The target was an SRPBCC domain-containing protein from Echinicola, possibly a single domain of it.

Target sequence: MTSIEHLNPIKASKETVYQALISQEGLGKVWTPKLSVRPEVGAINEFDFDEGYITKMKVLELKDNERVFWECVDSDEEWIGTKISFELIEKDGITDVVLKHYDWRELTDFYRFCNYHWAMFLKRLKEYCEGK

Starting nanobody, numbered sequentially: QVQLVESGGGLVQAGDSLRLACAASGITFSRYTIGWFRQAPGKEREYIARIRSKDDKAYYADSVKGRYTISRDNAKNTAYLQMNSLKPEDTANYYCAATFFPFYPEEEEYYMYWGQGTQVTVSS

Folding the sequences together gives this model.
Amino acid sequence: MTSIEHLNPIKASKETVYQALISQEGLGKVWTPKLSVRPEVGAINEFDFDEGYITKMKVLELKDNERVFWECVDSDEEWIGTKISFELIEKDGITDVVLKHYDWRELTDFYRFCNYHWAMFLKRLKEYCEGK
Amino acid sequence: QVQLVESGGGLVQAGDSLRLACAASGITFSRYTIGWFRQAPGKEREYIARIRSKDDKAYYADSVKGRYTISRDNAKNTAYLQMNSLKPEDTANYYCAATFFPFYPEEEEYYMYWGQGTQVTVSS
């Protein structure tokens, strides 16, 4: 099994970045505007990308201002059972966001496509958090 | 090797109809959402329609809604775009595209595979 991994520095506090990753408003601006999100361990967050094409993420762990951890429980077949983590490390007003999307069963064209688009997700997160 | 090949373009008169086809090879066609985009001379490429994998639901940009119909035949690995009541402003190079999961399905950067295009010219 393999992983997609990115590091992206954001000029904002870890509190600001964490709130963007756990809230209806933040994920609605960064990922998809049609969603249902609750910041609770065990919740099933739902992200509607196209008129009922829903990705479902079970919240496995939330460490306040430090970590967001999901398991994909419904989406494209290649995503089901994979895990997504965000680690937040702040120093001198800059928060490093370490994204991992792991437990991929195979290195496919979809894996490679997602590798690029996770970088674009992190760019949108940076822009949102920095007020751009 | 994945290939998408458009066909059916040509020169027609305003008010005419055309049917475009998008033949796919090298993929399990039924898994893909198929989109159609077009690029008029001097303009950026624009989304016009999609037909989803699994449920075969079709969606259209406002500029073509009611005049265009997208369909697919999974047994032939082919998608179709029926274009009726064509106007000179429909003149463009028409592209089909494919993606697994329709993240942002109206945005061209979220389609994984592309055809080379087929020209449609509508004279007044």
């Amino acid at each position: 099994m393999t992983s997609i991994e990115h590091l992206n520095p954001i000029k904002a506090s870890k509190e600001t970045v964490y709130q963007a990753l756990i809230s209806q408003e933040g994920l609605g601006k960064v990922w998809t505007p049609k969603l249902s999100v609750r910041p609770e361990v065990g919740a099933i967050n739902e992200f509607d990308f196209d008129e009922g094409y829903i990705t479902k993420m079970k919240v496995l762990e939330l460490k306040d201002n430090e970590r967001v951890f999901w398991e994909c429980v419904d989406s494209d077949e290649e995503w089901i059972g994979t895990k997504i983590s965000f680690e937040l490390i702040e120093k001198d007003g800059i928060t490093d966001v370490v994204l991992k999307h792991y437990d991929w069963r195979e290195l496919t064209d979809f894996y490679r496509f997602c590798n690029y688009h996770w970088a674009m997700f992190l760019k949108r997160l940076k822009e949102y958090c920095e007020g751009k | 090797q994945v290939q998408l090949v458009e066909s059916g373009g040509g020169l027609v008169q305003a008010g005419d109809s055309l049917r475009l086809a998008c033949a796919a090879s090298g993929i399990t066609f039924s898994r893909y959402t198929i989109g159609w985009f077009r690029q008029a001379p001097g303009k950026e490429r624009e989304y016009i329609a999609r037909i989803r994998s699994k449920d075969d639901k079709a969606y259209y940009a406002d500029s073509v809604k009611g005049r265009y119909t997208i369909s697919r035949d999974n047994a032939k690995n082919t998608a179709y775009l029926q274009m009726n009541s064509l106007k000179p402003e429909d003149t463009a190079n028409y592209y089909c595209a494919a993606t697994f999961f329709p993240f942002y399905p109206e945005e061209e950067e979220y389609y994984m595979y592309w055809g080379q295009g087929t020209q449609v010219t509508v004279s007044s």

All structures and binding effects here were computed, not measured.

## Mutant 1

The starting design, the initial baseline, received R50T, Y104I and Y113L. Its R50 (CDR2) had formed a salt bridge with target D50. In CDR3, Y104 had hydrogen-bonded to target R124 and the W31 backbone, and Y113 to target D109.

The combination was predicted to be severely damaging. No reliable binding mode emerged, perhaps because several polar anchors disappeared together.

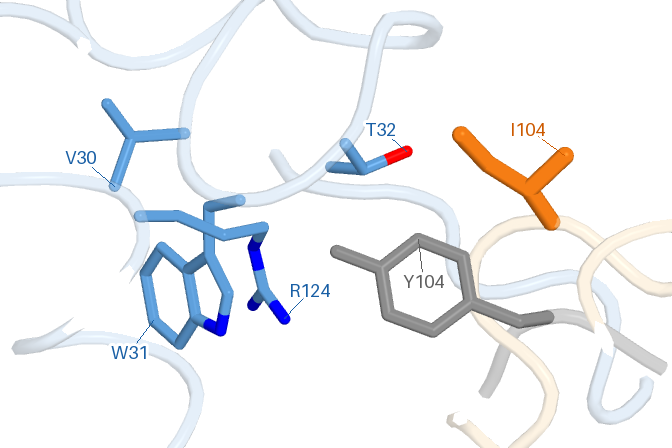
Y104I near target W31 and R124, with the old side chain gray, the new one orange and target residues blue. In every panel, a dashed line is a polar contact in that particular model; the text follows the consensus of the predictions, so the two can differ.

## Mutant 2

F101Y, P102E and F103R changed a hydrophobic stretch of CDR3. F101 had rested against target F49, Y53, S75 and D76, P102 against D50 and Y53, and F103 against F49, W79 and F110.

This was predicted to be highly damaging, leaving the docking uncertain. Charged side chains probably suited this largely aromatic patch poorly.

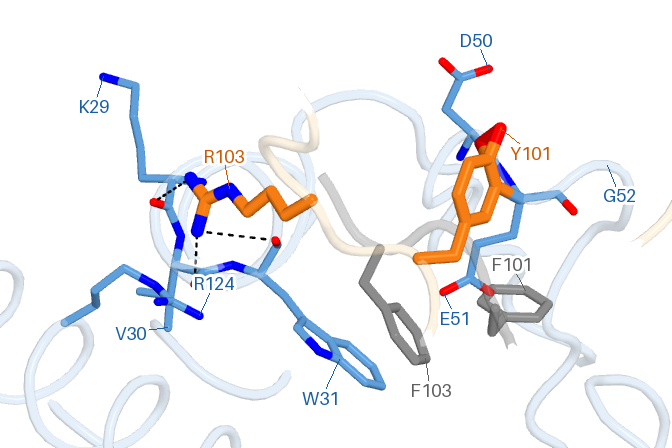
F103R and F101Y near target W31, D50 and R124.

## Mutant 3

Next came R52M, P102V and Y113Q. Binder R52 (CDR2) had paired with target D50, hydrogen-bonded to the D50 and E51 backbone and leaned on Y53. P102 had touched target D50 and Y53, and Y113 target D109.

The set was predicted to be very damaging. The nanobody shifted: M52 only packed against target D50 and E51, V102 grazed F49, and Q113 lacked a lasting partner. Methionine cannot reproduce arginine's polar bonds, which may have contributed.

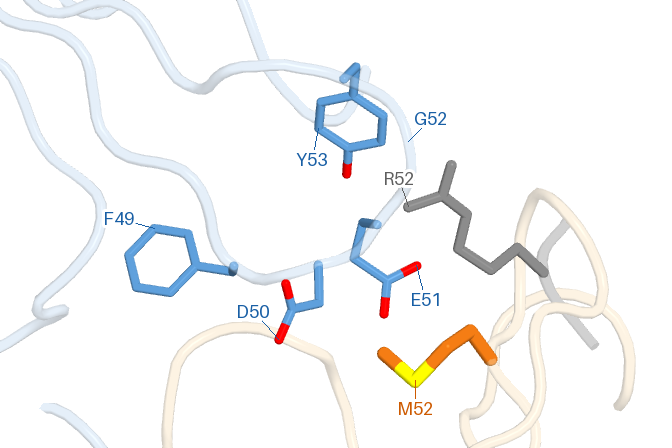
R52M beside target D50, E51 and Y53.

## Mutant 4

P105L replaced a CDR3 proline that had lain against target D50.

It was predicted to be damaging. L105 reached both target D50 and Y53, but binder F101 swapped target F49, Y53 and S75 for F110, F113 and C114. The proline probably helped shape the loop and position F101.

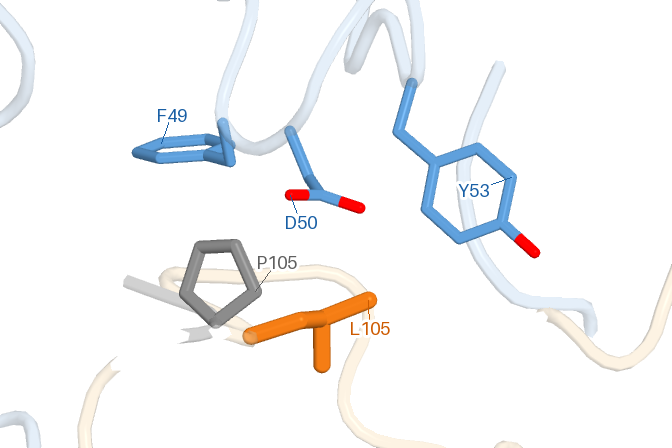
P105L beside target F49, D50 and Y53.

## Mutant 5

P102G, Y104N and M112R all fell in CDR3. P102 had contacted target D50 and Y53, Y104 target W31 and R124, and M112 target D109, F110 and F113.

Together they were predicted to be damaging. G102 and N104 only brushed the target, R112 retained just target F113, and binder F103 lost target F49 and W79. A looser loop with less hydrophobic surface was a plausible cause.

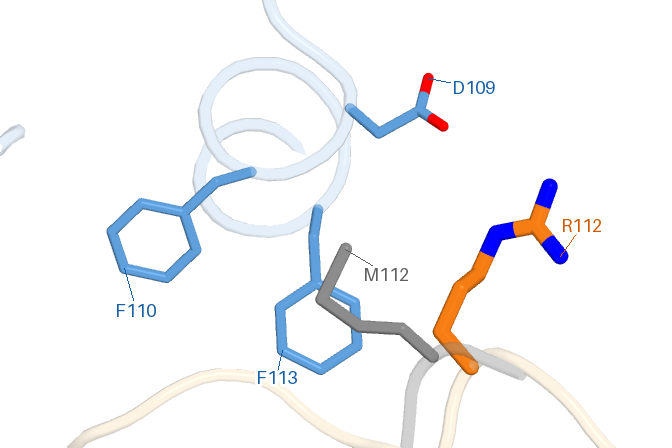
M112R beside target D109, F110 and F113.

## Mutant 6

R50H altered only the binder's salt-bridge partner for target D50.

This mutation was predicted to be severely damaging, and no dependable complex was found. Histidine is shorter than arginine and mostly neutral, so it probably could not sustain the charge pair.

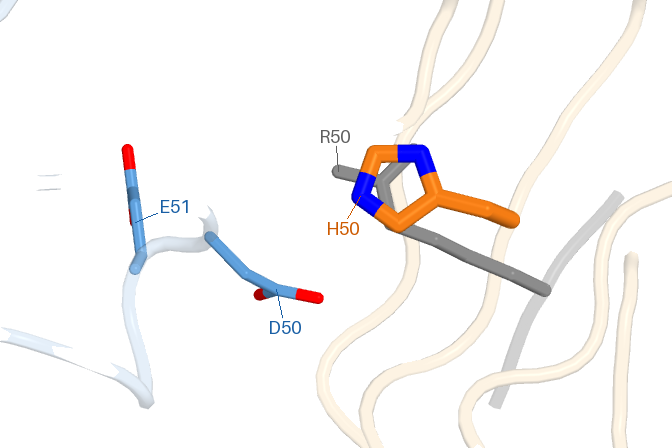
R50H near target D50 and E51.

## Mutant 7

This mutant combined R50T, F101K and Y111H. R50 had paired with target D50, F101 had packed around target F49 and Y53, and Y111 (CDR3) had skimmed target F113.

It was predicted to be highly damaging, with no convincing placement. Losing R50 might have been enough, given mutant 6, though lysine also seemed ill-suited to the aromatic patch.

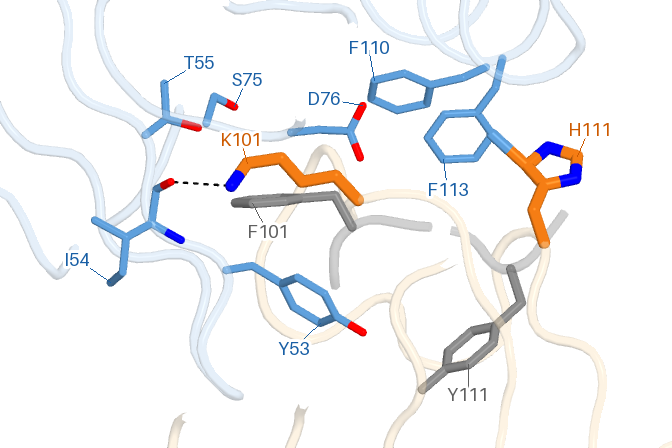
F101K and Y111H near target Y53, D76, F110 and F113.

## Mutant 8

T33I changed a CDR1 residue with no regular partner. Alongside it, F100Y (CDR3) changed a ring resting on target F110, and Y104H the tyrosine bonded to target W31 and R124.

The trio was predicted to be advantageous and became the baseline. I33 packed against target Y53, Y100 kept F110, and H104 met W31 and R124 only lightly. In CDR2, K54 gained a hydrogen bond to the target G52 backbone, and K57 a salt bridge to target E51. A better grip on this target loop may explain the gain, but no mutation was isolated.

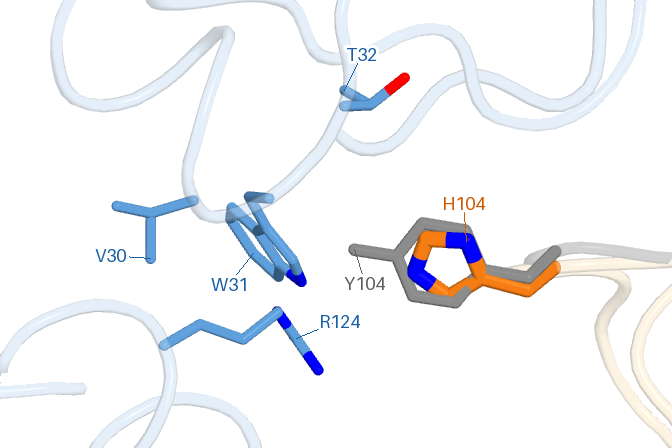
Y104H near target W31 and R124.

## Mutant 9

T99I replaced a CDR3 threonine in marginal contact with target F113.

The change was predicted to be advantageous and was carried forward. I99 itself made no persistent contact, but binder Y100 now hydrogen-bonded to target D76, and F101 reached target F110 while leaving S75. Binder E109 lost target H117. The benefit was probably indirect, through repositioning of the loop.

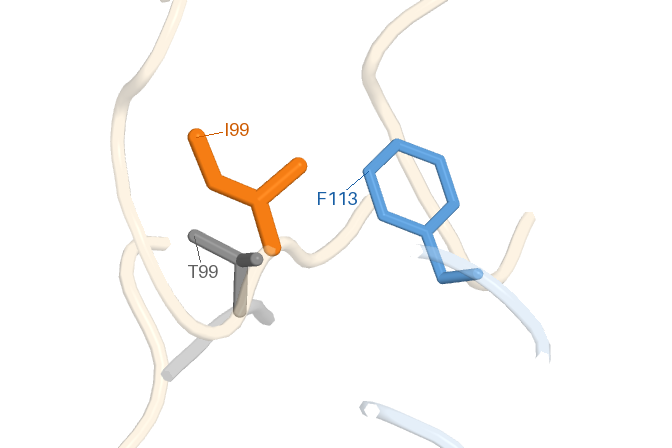
T99I near target F113.

## Mutant 10

Y59T, F101L and F103Y were introduced together. Y59 (CDR2) had hydrogen-bonded to target E51. F101 had covered target F49, Y53, D76 and F110, and F103 target F49, W79, F110 and H117.

The result was predicted to be very damaging. T59 scarcely reached target E51, L101 lost F49 and D76, and Y103 moved toward W31 and hydrogen-bonded to R124. Binder I33, R52 and S53 also lost contacts with target Y53. The new bond apparently could not offset the disrupted packing.

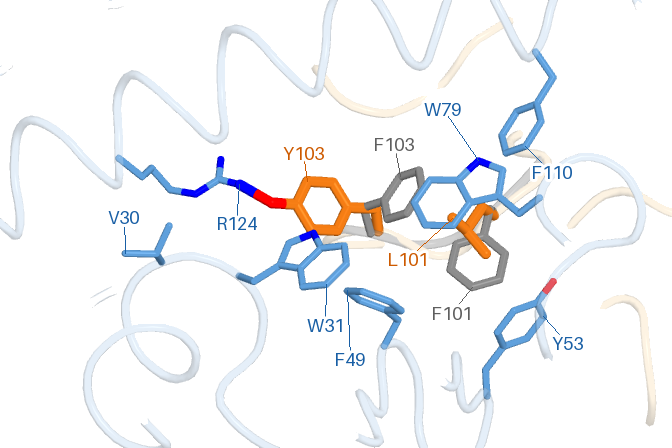
F103Y and F101L among target W31, F49, Y53, W79, F110 and R124.

## Mutant 11

P102L and P105S replaced the prolines lying against target D50, while M112H replaced the methionine touching target D109 and F113.

These mutations were predicted to be severely damaging. The binding mode became uncertain, possibly because CDR3 lost both prolines' rigidity.

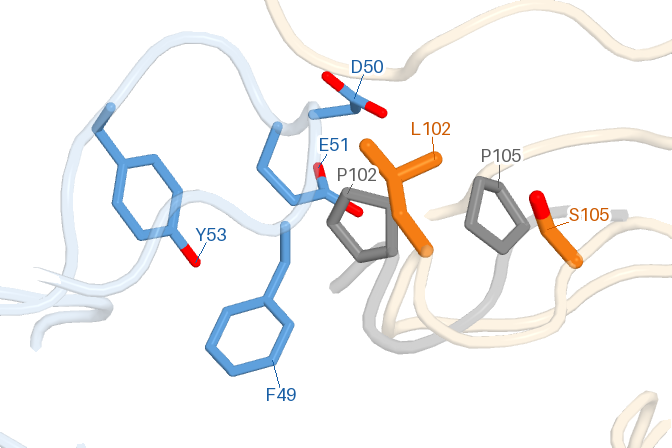
P102L and P105S near target F49, D50 and Y53.

## Mutant 12

I33S changed the residue packed against target Y53. It came with I34M (CDR1) and D56G (CDR2), at positions without stable target contacts.

This mutant was predicted to be advantageous, making it the new baseline. S33 hydrogen-bonded to target Y53, and binder R31 gained a salt bridge to target D76. M34 and G56 still had no regular partners. Serine's hydroxyl may have helped, as might removing a negative charge from a binder facing an acidic surface, but their effects were not separated.

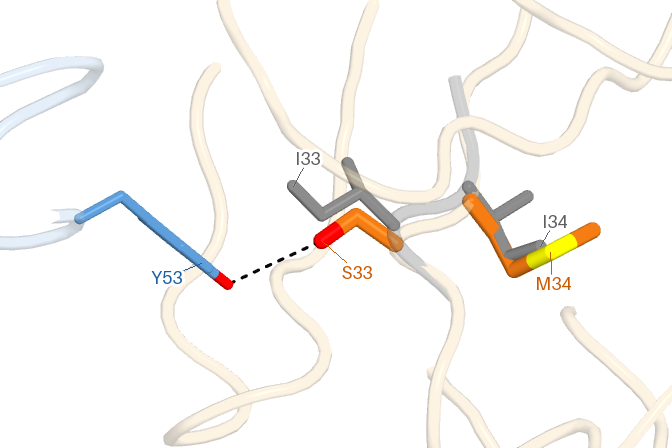
I33S and I34M with target Y53.

## Mutant 13

Y100I replaced the tyrosine that had hydrogen-bonded to target D76 and packed against D76 and F110.

The substitution was predicted to be damaging. I100 preserved the packing but could not form the hydrogen bond. Binder F103 also lost target F113 and H117, and binder E107 its salt bridge to target R124. Both the hydroxyl and the ring's shape may have mattered.

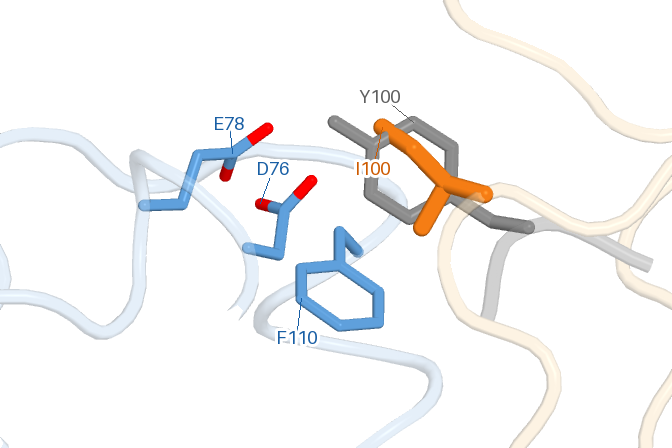
Y100I beside target D76, E78 and F110.

## Mutant 14

Here the mutations were S33Y, K54T and E107F. S33 had hydrogen-bonded to target Y53, K54 to target Y53 and the G52 backbone, and E107 (CDR3) had paired with target R124.

They were predicted to be damaging overall. Y33 hydrogen-bonded to target D50 and packed against Y53, but T54 kept only packing, and F107 found no lasting partner. Binder K57 and Y59 lost their polar bonds to target E51. The losses probably outweighed the added bulk's contacts.

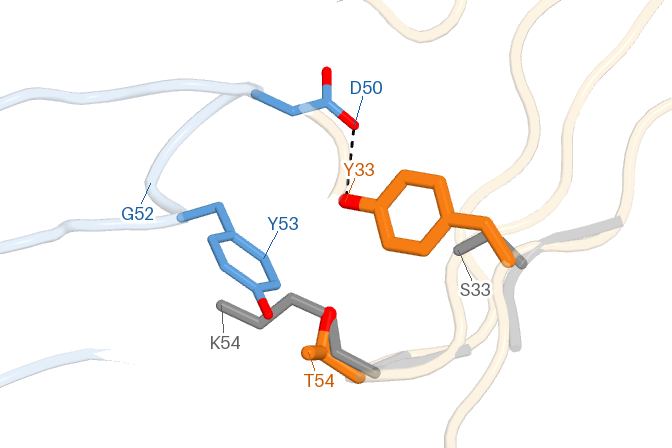
K54T and S33Y beside target D50, G52 and Y53.

## Mutant 15

Y110Q exchanged a CDR3 ring that had rested on target F113 and M120.

This single change was predicted to be highly damaging. Q110 hydrogen-bonded to target H117 and still touched M120, but lost F113. The binder's R31 and K57 salt bridges also vanished. Hydrogen bonds apparently substituted poorly for a broad ring against this helix.

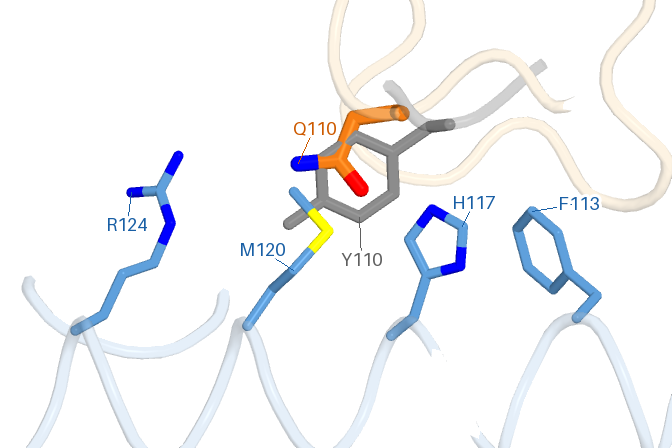
Y110Q beside target F113, H117, M120 and R124.

## The best design

Mutant 12 was the overall best, with a confidently modelled interface and a large predicted advantage over the start. It carried T33S, I34M, D56G, T99I, F100Y and Y104H.

Final sequence: QVQLVESGGGLVQAGDSLRLACAASGITFSRYSMGWFRQAPGKEREYIARIRSKDGKAYYADSVKGRYTISRDNAKNTAYLQMNSLKPEDTANYYCAAIYFPFHPEEEEYYMYWGQGTQVTVSS

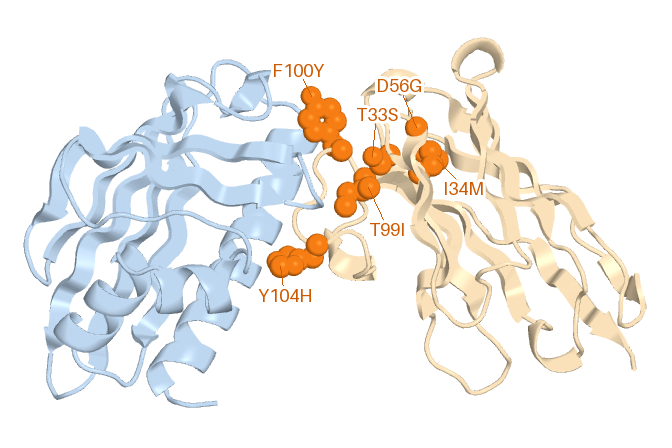
The final complex, with the target pale blue, the binder pale orange and side chains differing from the start as orange spheres.

## What this target wants

The predictions favored a hydrophobic CDR3 with polar contacts around it. Binder F101 and F103 covered the target's aromatic patch of F49, Y53, W79 and F110, with P102 and P105 probably holding the loop's shape. Tyrosine suited position 100, bonding to target D76, and position 110, resting on target F113 and M120. Isoleucine at 99 helped without a steady contact. Binder M112 and Y113 met target D109, while H104 and E107 met target R124.

The target's D50–Y53 stretch favored positive charges and hydrogen-bond donors: above all binder R50, supported by R52, K54, K57, Y59 and S33. Binder R31 paired with target D76.

Single mutations argued against giving up binder R50, P105, Y100 or Y110. Combined mutations argued, less conclusively, against charges at 101–103, replacing P102, or stripping polar groups from CDR2 residues that bond to the target.